Q: Which surface of the target does this nanobody cover?

A: Mostly a helical face, where hydrophobic side chains lie among charged ones, along with neighboring loops. The target is a stress-response A/B barrel domain-containing protein from Bacteroidales.

Q: Here are the sequences, numbered sequentially rather than by an antibody scheme.

Target: MLKHVVLFSLDGFETQEEKLIVLAKIKLELERLPESISALRSMKVSVNENPKESYDFMLEALVESIEALPLYADHPDHVEVVRSLIKPYLKARACVDYSVE

Starting nanobody: QVQLVESGGGMVQPGGSLRLSCAASGFIVRNAEMHWVRRAPGKGPEWVSTISSDDDDASYADSVEGRFTISRDNAKNTLYLQMNSLKPEDTALYYCAKQTKGKTKRIKFYWGQGTQVTVSS

Co-folded model of the target and the binder:
């Protein structure tokens, strides 16, 4: 199996409350994706609680392999979440892919 | 002019129930994605619940799931939060938000002023 781990930093919110709602929506919509994306075995989103750190949330996606990653990444449902909720606020992105048992 | 007015807060003992209302004007509640957020004394905001504009699909924070229910009455143009099995940690200012249907890149929100909930013996 492959674990796909991505950290996101978001910006452009008028208030902390607005950022919180958008982060909640991102978590809910990403974590629903395994229901419609068969290549995606699991998805967990964790929101940063330490205000001294610069990344706002992390996703952990579990897929079969690096070769299978595009079946999740390019799936219309995933693309729509990124386009509507993440990309408009995206400041920084970092990613690590690694094998798990 | 979009306006949101919360009511129904108050003091209640642990284990009690309250129903919060968010009366909306300037838009149709059925057509909007609506949210509840709370802010406890000395703490940052916490998202509580969301109801979708399309099919009344509802989502909840883990801390309130199974105890709180978001709903709306489209005839009264009002959003509700039914809060059961209340705990001292539910003490907070509760406020509702309207999400704008986005054609743009970024989501816009309109906010009410909030209603206070105090859970104490």
């Amino acid at each position: 199996m492959l674990k796909h781990v991505v950290l996101f930093s978001l910006d452009g919110f008028e208030t902390q409350e607005e950022k919180l709602i958008v982060l909640a929506k991102i978590k809910l919509e990403l974590e629903r994706l395994p229901e419609s994306i068969s290549a995606l075995r699991s998805m967990k989103v964790s929101v940063n609680e330490n205000p001294k750190e610069s990344y706002d949330f992390m996703l952990e996606a579990l897929v079969e392999s690096i070769e299978a990653l595009p079946l999740y990444a390019d799936h219309p449902d995933h693309v729509e979440v990124v386009r509507s909720l993440i990309k408009p606020y995206l400041k920084a992105r970092a990613c690590v892919d690694y094998s798990v048992e | 002019q979009v306006q949101l007015v919360e009511s129904g807060g108050g003091m209640v003992q642990p284990g009690g129930s309250l129903r919060l209302s968010c009366a909306a004007s300037g838009f149709i509640v059925r057509n909007a994605e609506m949210h509840w957020v709370r802010r406890a004394p000395g703490k940052g905001p916490e998202w509580v619940s969301t109801i979708s504009s399309d099919d009344d699909d509802a989502s909840y924070a883990d801390s309130v799931e199974g105890r709180f229910t978001i709903s709306r009455d489209n005839a009264k143009n009002t959003l509700y939060l039914q809060m059961n099995s209340l705990k001292p940690e539910d003490t907070a200012l509760y406020y509702c938000a309207k999400q704008t249907k986005g054609k743009t890149k970024r989501i816009k929100f309109y906010w009410g002023q909030g209603t206070q909930v105090t859970v104490s013996s």

How do they meet?

A: The binder's framework covers target E17 and I21, while its E33 in CDR1 and D57 in CDR2 form salt bridges with target K25 and R32, respectively. CDR3 reaches the target loop at P88 and Y89. Every structure and effect on binding described here is computed rather than measured.

Q: Does the first step, I107F, leave binding intact?

A: Yes, and it improves predicted binding. In CDR3, isoleucine lies against target K25. Phenylalanine instead meets target V22, L85 and Y89, keeping the backbone hydrogen bond to Y89. The ring probably fills this hydrophobic patch better, although binder R106 loses a hydrogen bond to target G12, and binder K101 and K105 approach the similarly charged target R83. I107F joins the parent sequence, the best design so far.

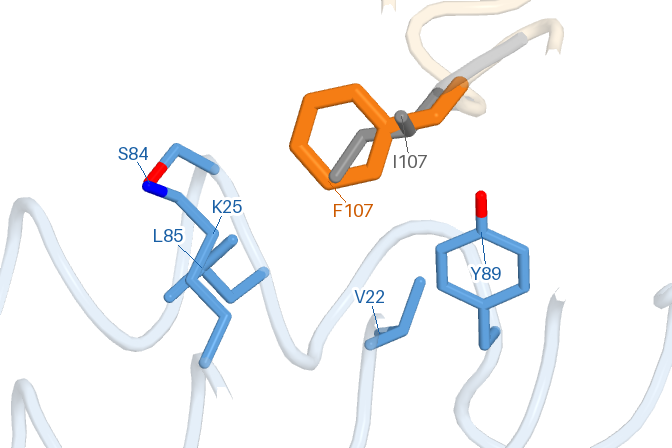
I107F with target V22, K25, L85 and Y89; the old side chain is gray, the new one orange and target residues blue. In every panel, a dashed line is a polar contact in that particular model; the text counts only contacts that most of the models share.

Q: Would swapping the parent sequence for the F107Y variant improve our hit?

A: No, it is a predicted setback. Tyrosine keeps target V22, L85 and the backbone bond, but trades packing against Y89 for K25. Its hydroxyl may be awkward in a hydrophobic patch.

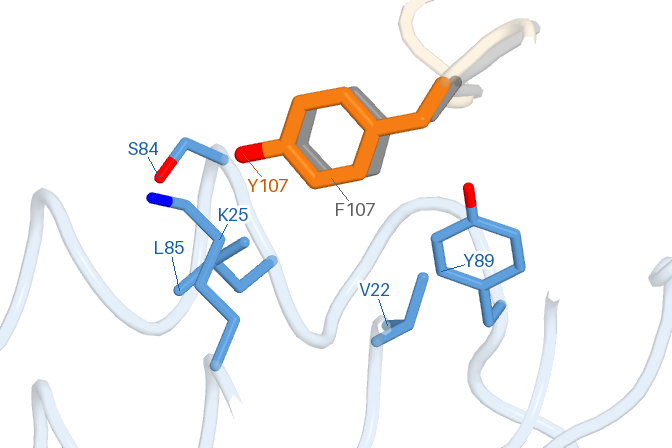
F107Y with target V22, K25, L85 and Y89.

Q: How does binding shift, if at all, with R106L?

A: It shifts sharply downward in the prediction. This CDR3 arginine hydrogen-bonds to the backbone of target P88 and rests against P88 and Y89. Leucine's side chain cannot make that bond, but the variant's placement is too uncertain to establish what changes.

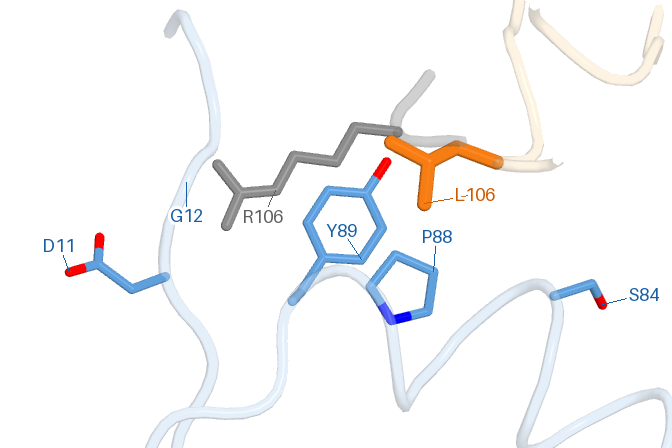
R106L with target D11, G12, P88 and Y89.

Q: Would dropping K105G mean missing a better binder?

A: Yes, keep it; it is expected to bind better. The CDR3 lysine sits near target R83, whereas glycine only grazes target S84 and P88. Relief of charge repulsion is a plausible reason, as is greater backbone freedom. K105G is carried forward.

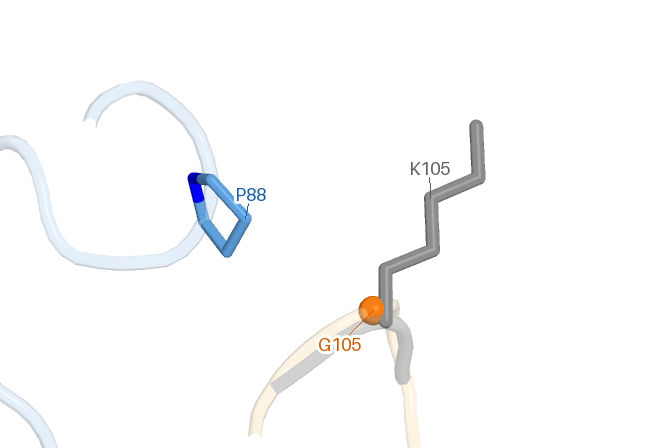
K105G with target P88.

Q: Does D57N improve or worsen binding?

A: Neither; it looks neutral in the model. In this parent sequence, the aspartate only brushes target R32, and asparagine finds no lasting contact, so there seems little to lose.

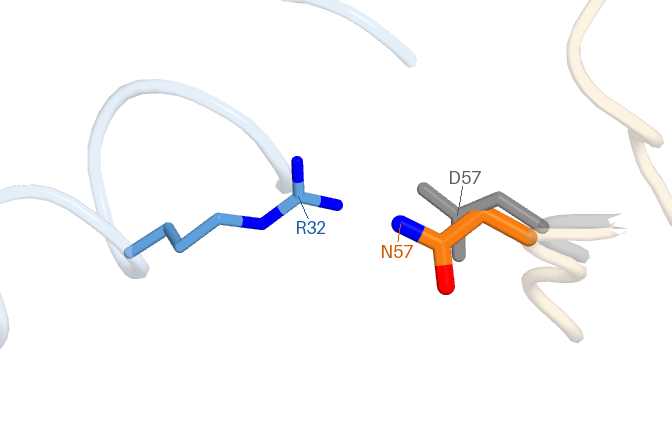
D57N with target R32.

Q: With G105 in place, does F107Y make this a better binder?

A: No, a worse one, as modelled. Tyrosine retains target L85 and the backbone bond, but gives up packing with V22 and Y89 and leans on K25. Binder V37 gains contact with target E17, apparently without compensating.

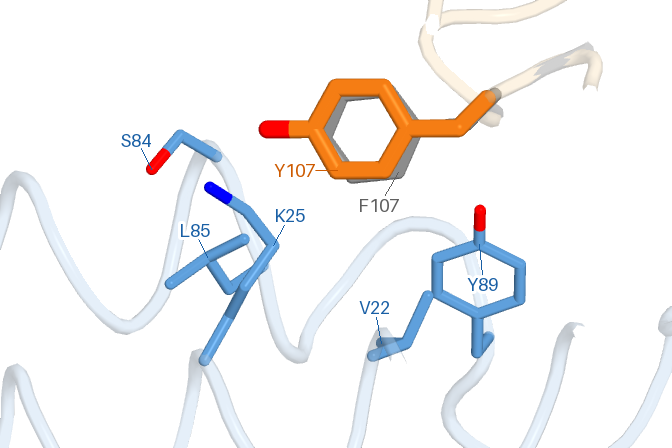
F107Y with target V22, K25, L85 and Y89.

Q: Does T104G leave binding intact?

A: Yes, and computed binding improves. Both threonine and glycine at this CDR3 position merely skim target P88, so contacts do not explain the gain. Glycine may let the loop bend more comfortably. The parent sequence now carries T104G/K105G/I107F.

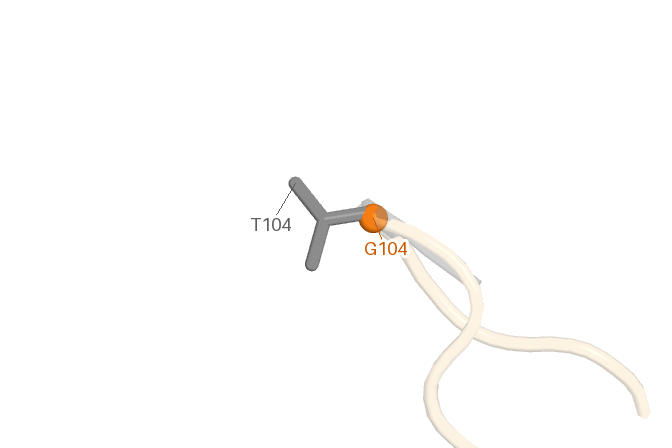
T104G, with no target residue close enough to draw.

Q: Would switching to D56G improve our hit?

A: No, it is predicted to be a lateral step. Neither aspartate nor glycine at this CDR2 position makes consistent contact with the target, so D56 stays.

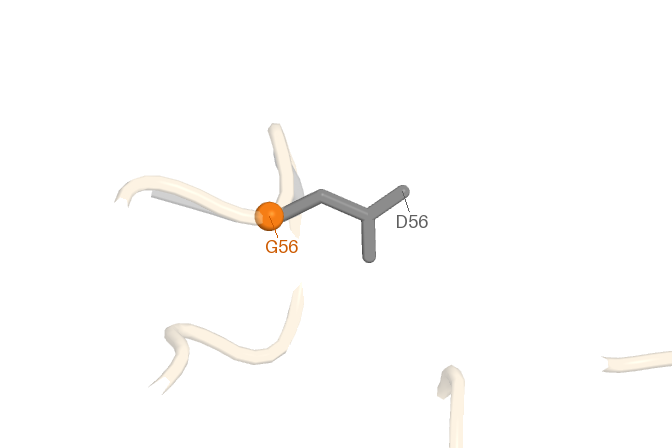
D56G, with no target residue close enough to draw.

Q: How does binding shift with R106Q?

A: Modelled binding falls steeply. Glutamine preserves arginine's hydrogen bond to target P88 and its packing with P88 and Y89, so local contacts do not explain the drop. Elsewhere, binder Y95 loses its hydrogen bond and packing with target E17. That may contribute, as may losing arginine's charge and reach.

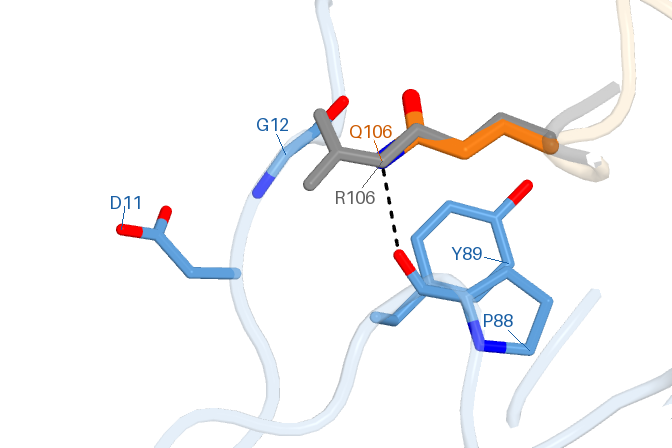
R106Q with target D11, G12, P88 and Y89.

Q: If I drop E33D, do I miss a better binder?

A: No, it is expected to bind about the same. The shorter aspartate still forms the salt bridge with target K25, suggesting either acid serves. Binder F109 also picks up target V22, without evident benefit.

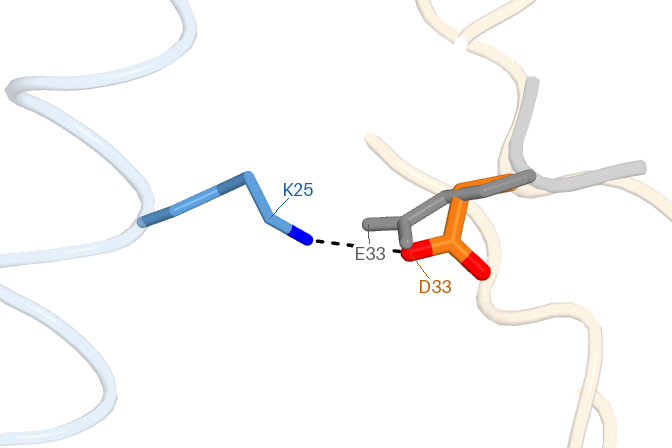
E33D with target K25.

Q: Does D57W help or hurt binding?

A: Neither, according to the prediction. In the current parent sequence, D57 has a salt bridge with target R32. Tryptophan gives that up and lies against target L28, which binder W47 stops touching. The gains and losses may cancel.

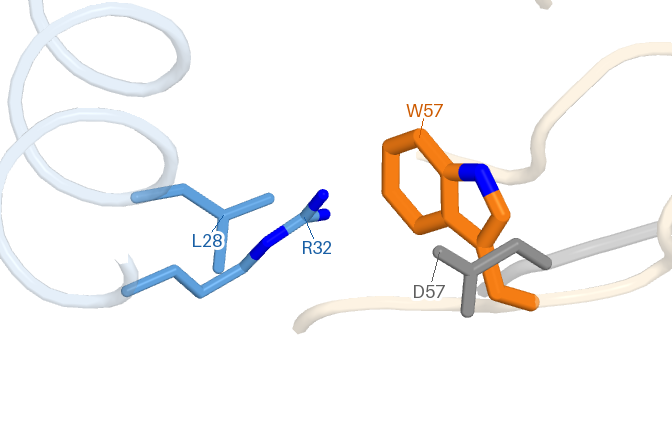
D57W with target L28 and R32.

Q: Does G105Y make a better binder?

A: No, predicted binding is worse. Tyrosine settles against target P88, where glycine hardly touches S84 and P88, yet the added contact does not pay. Since an uncharged side chain also trails glycine, small size or flexibility probably matters here.

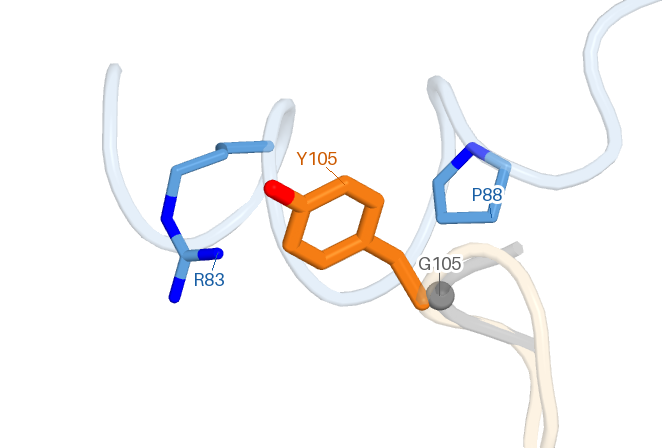
G105Y with target R83 and P88.

Q: Does D57Y leave binding intact?

A: Yes, essentially untouched in the model. Tyrosine replaces the salt bridge to target R32 with a hydrogen bond and packing against the same residue, apparently an even exchange.

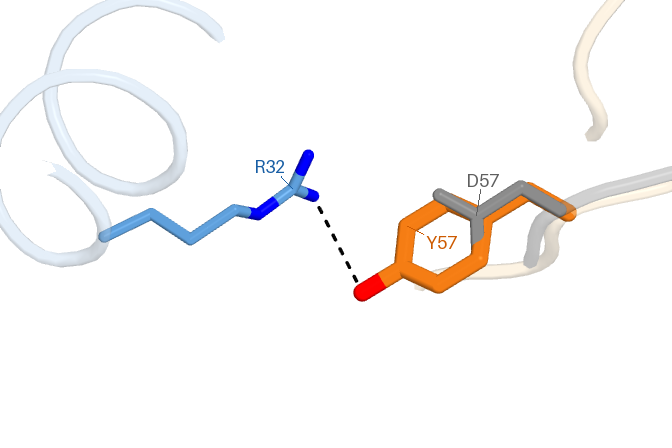
D57Y with target R32.

Q: Would the F107V variant improve on the parent sequence?

A: No, it is a large computed setback. Valine keeps the backbone hydrogen bond to target Y89 but loses the ring's packing with V22, L85 and Y89, although binder F109 gains V22. Valine is probably too short to span the patch.

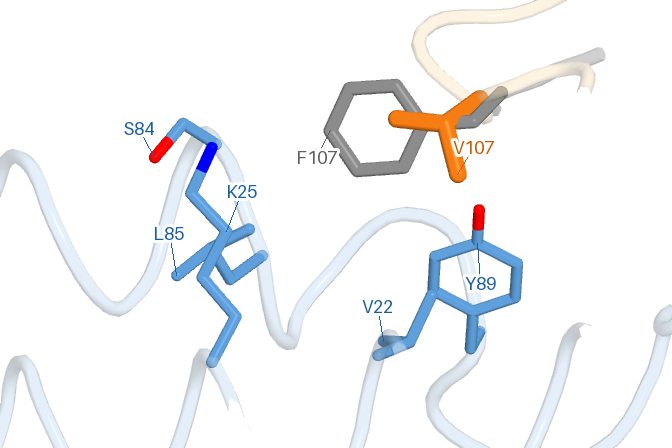
F107V with target V22, L85 and Y89.

Q: Which way, if any, does D57E shift binding?

A: Predicted binding does not shift. Glutamate is one carbon longer than aspartate, but keeps the negative charge and the salt bridge with target R32.

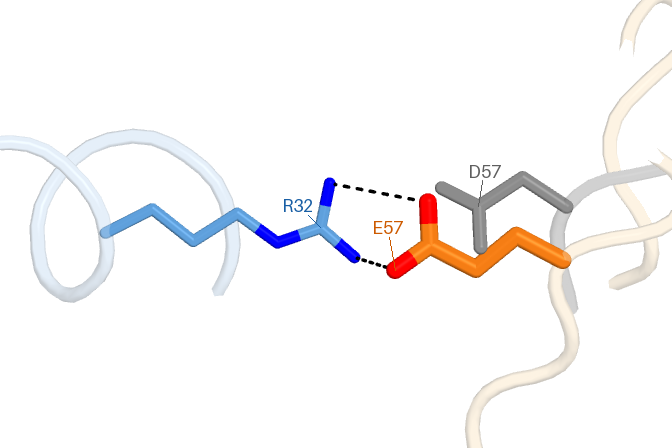
D57E with target R32.

Q: Would leaving out Q99R mean missing a better binder?

A: No, drop it; expected binding declines greatly. This CDR3 glutamine lightly touches target I21, whereas arginine brings a positive charge close to target K25. Repulsion is a likely cause, and binder W47 also loses contact with target L28.

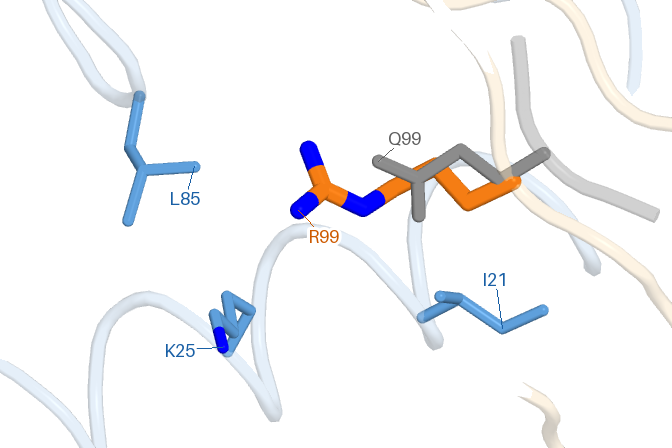
Q99R with target I21, K25 and L85.

Q: Does R106M improve or worsen binding?

A: It greatly worsens modelled binding. Methionine touches target G12 and Y89 but loses arginine's hydrogen bond and packing with P88, while binder F109 gains target V22. A long, flexible side chain seems insufficient without arginine's charged tip.

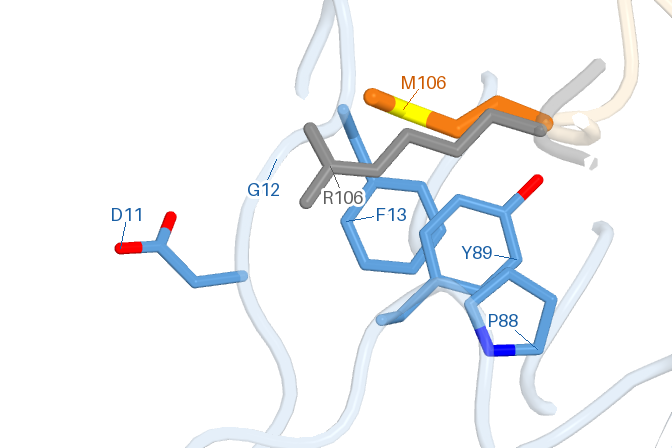
R106M with target D11, G12, P88 and Y89.

Q: Which design comes out best overall?

A: The one with the substitutions T104G/K105G/I107F, all in CDR3. It is predicted to bind far better than the starting nanobody, and its interface is modelled with confidence.

Final nanobody: QVQLVESGGGMVQPGGSLRLSCAASGFIVRNAEMHWVRRAPGKGPEWVSTISSDDDDASYADSVEGRFTISRDNAKNTLYLQMNSLKPEDTALYYCAKQTKGKGGRFKFYWGQGTQVTVSS

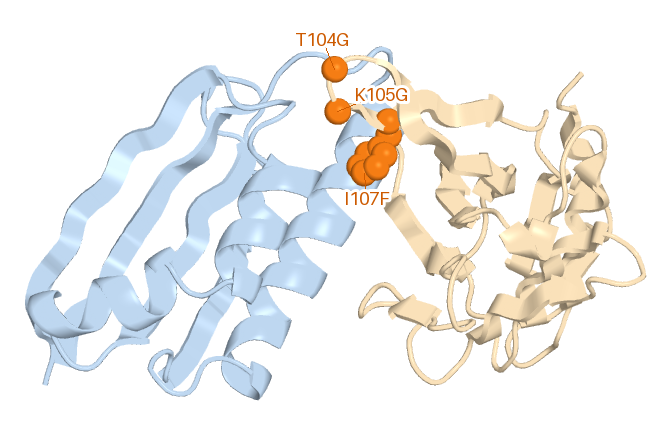
The final complex, with the target pale blue, the binder pale orange and T104G/K105G/I107F as orange spheres.

Q: What does this target want from a binder?

A: The predictions favor two CDR3 anchors: phenylalanine at 107, against target V22, L85 and Y89, and arginine at 106, bonded to the backbone of target P88. Just before them, they favor glycine at 104 and 105.

Along the helix, binder H35, V37, W47, F109 and W111 surround target I21, while binder R39 and Y95 make polar contacts with target E17, though no step varies these positions. Either acid at binder 33 pairs with target K25, and binder 56 and 57 tolerate every substitution tried without improving.

The predictions argue against leucine, glutamine or methionine at binder 106, tyrosine or smaller aliphatic side chains at 107, lysine or tyrosine at 105, and arginine at 99, where its charge faces target K25.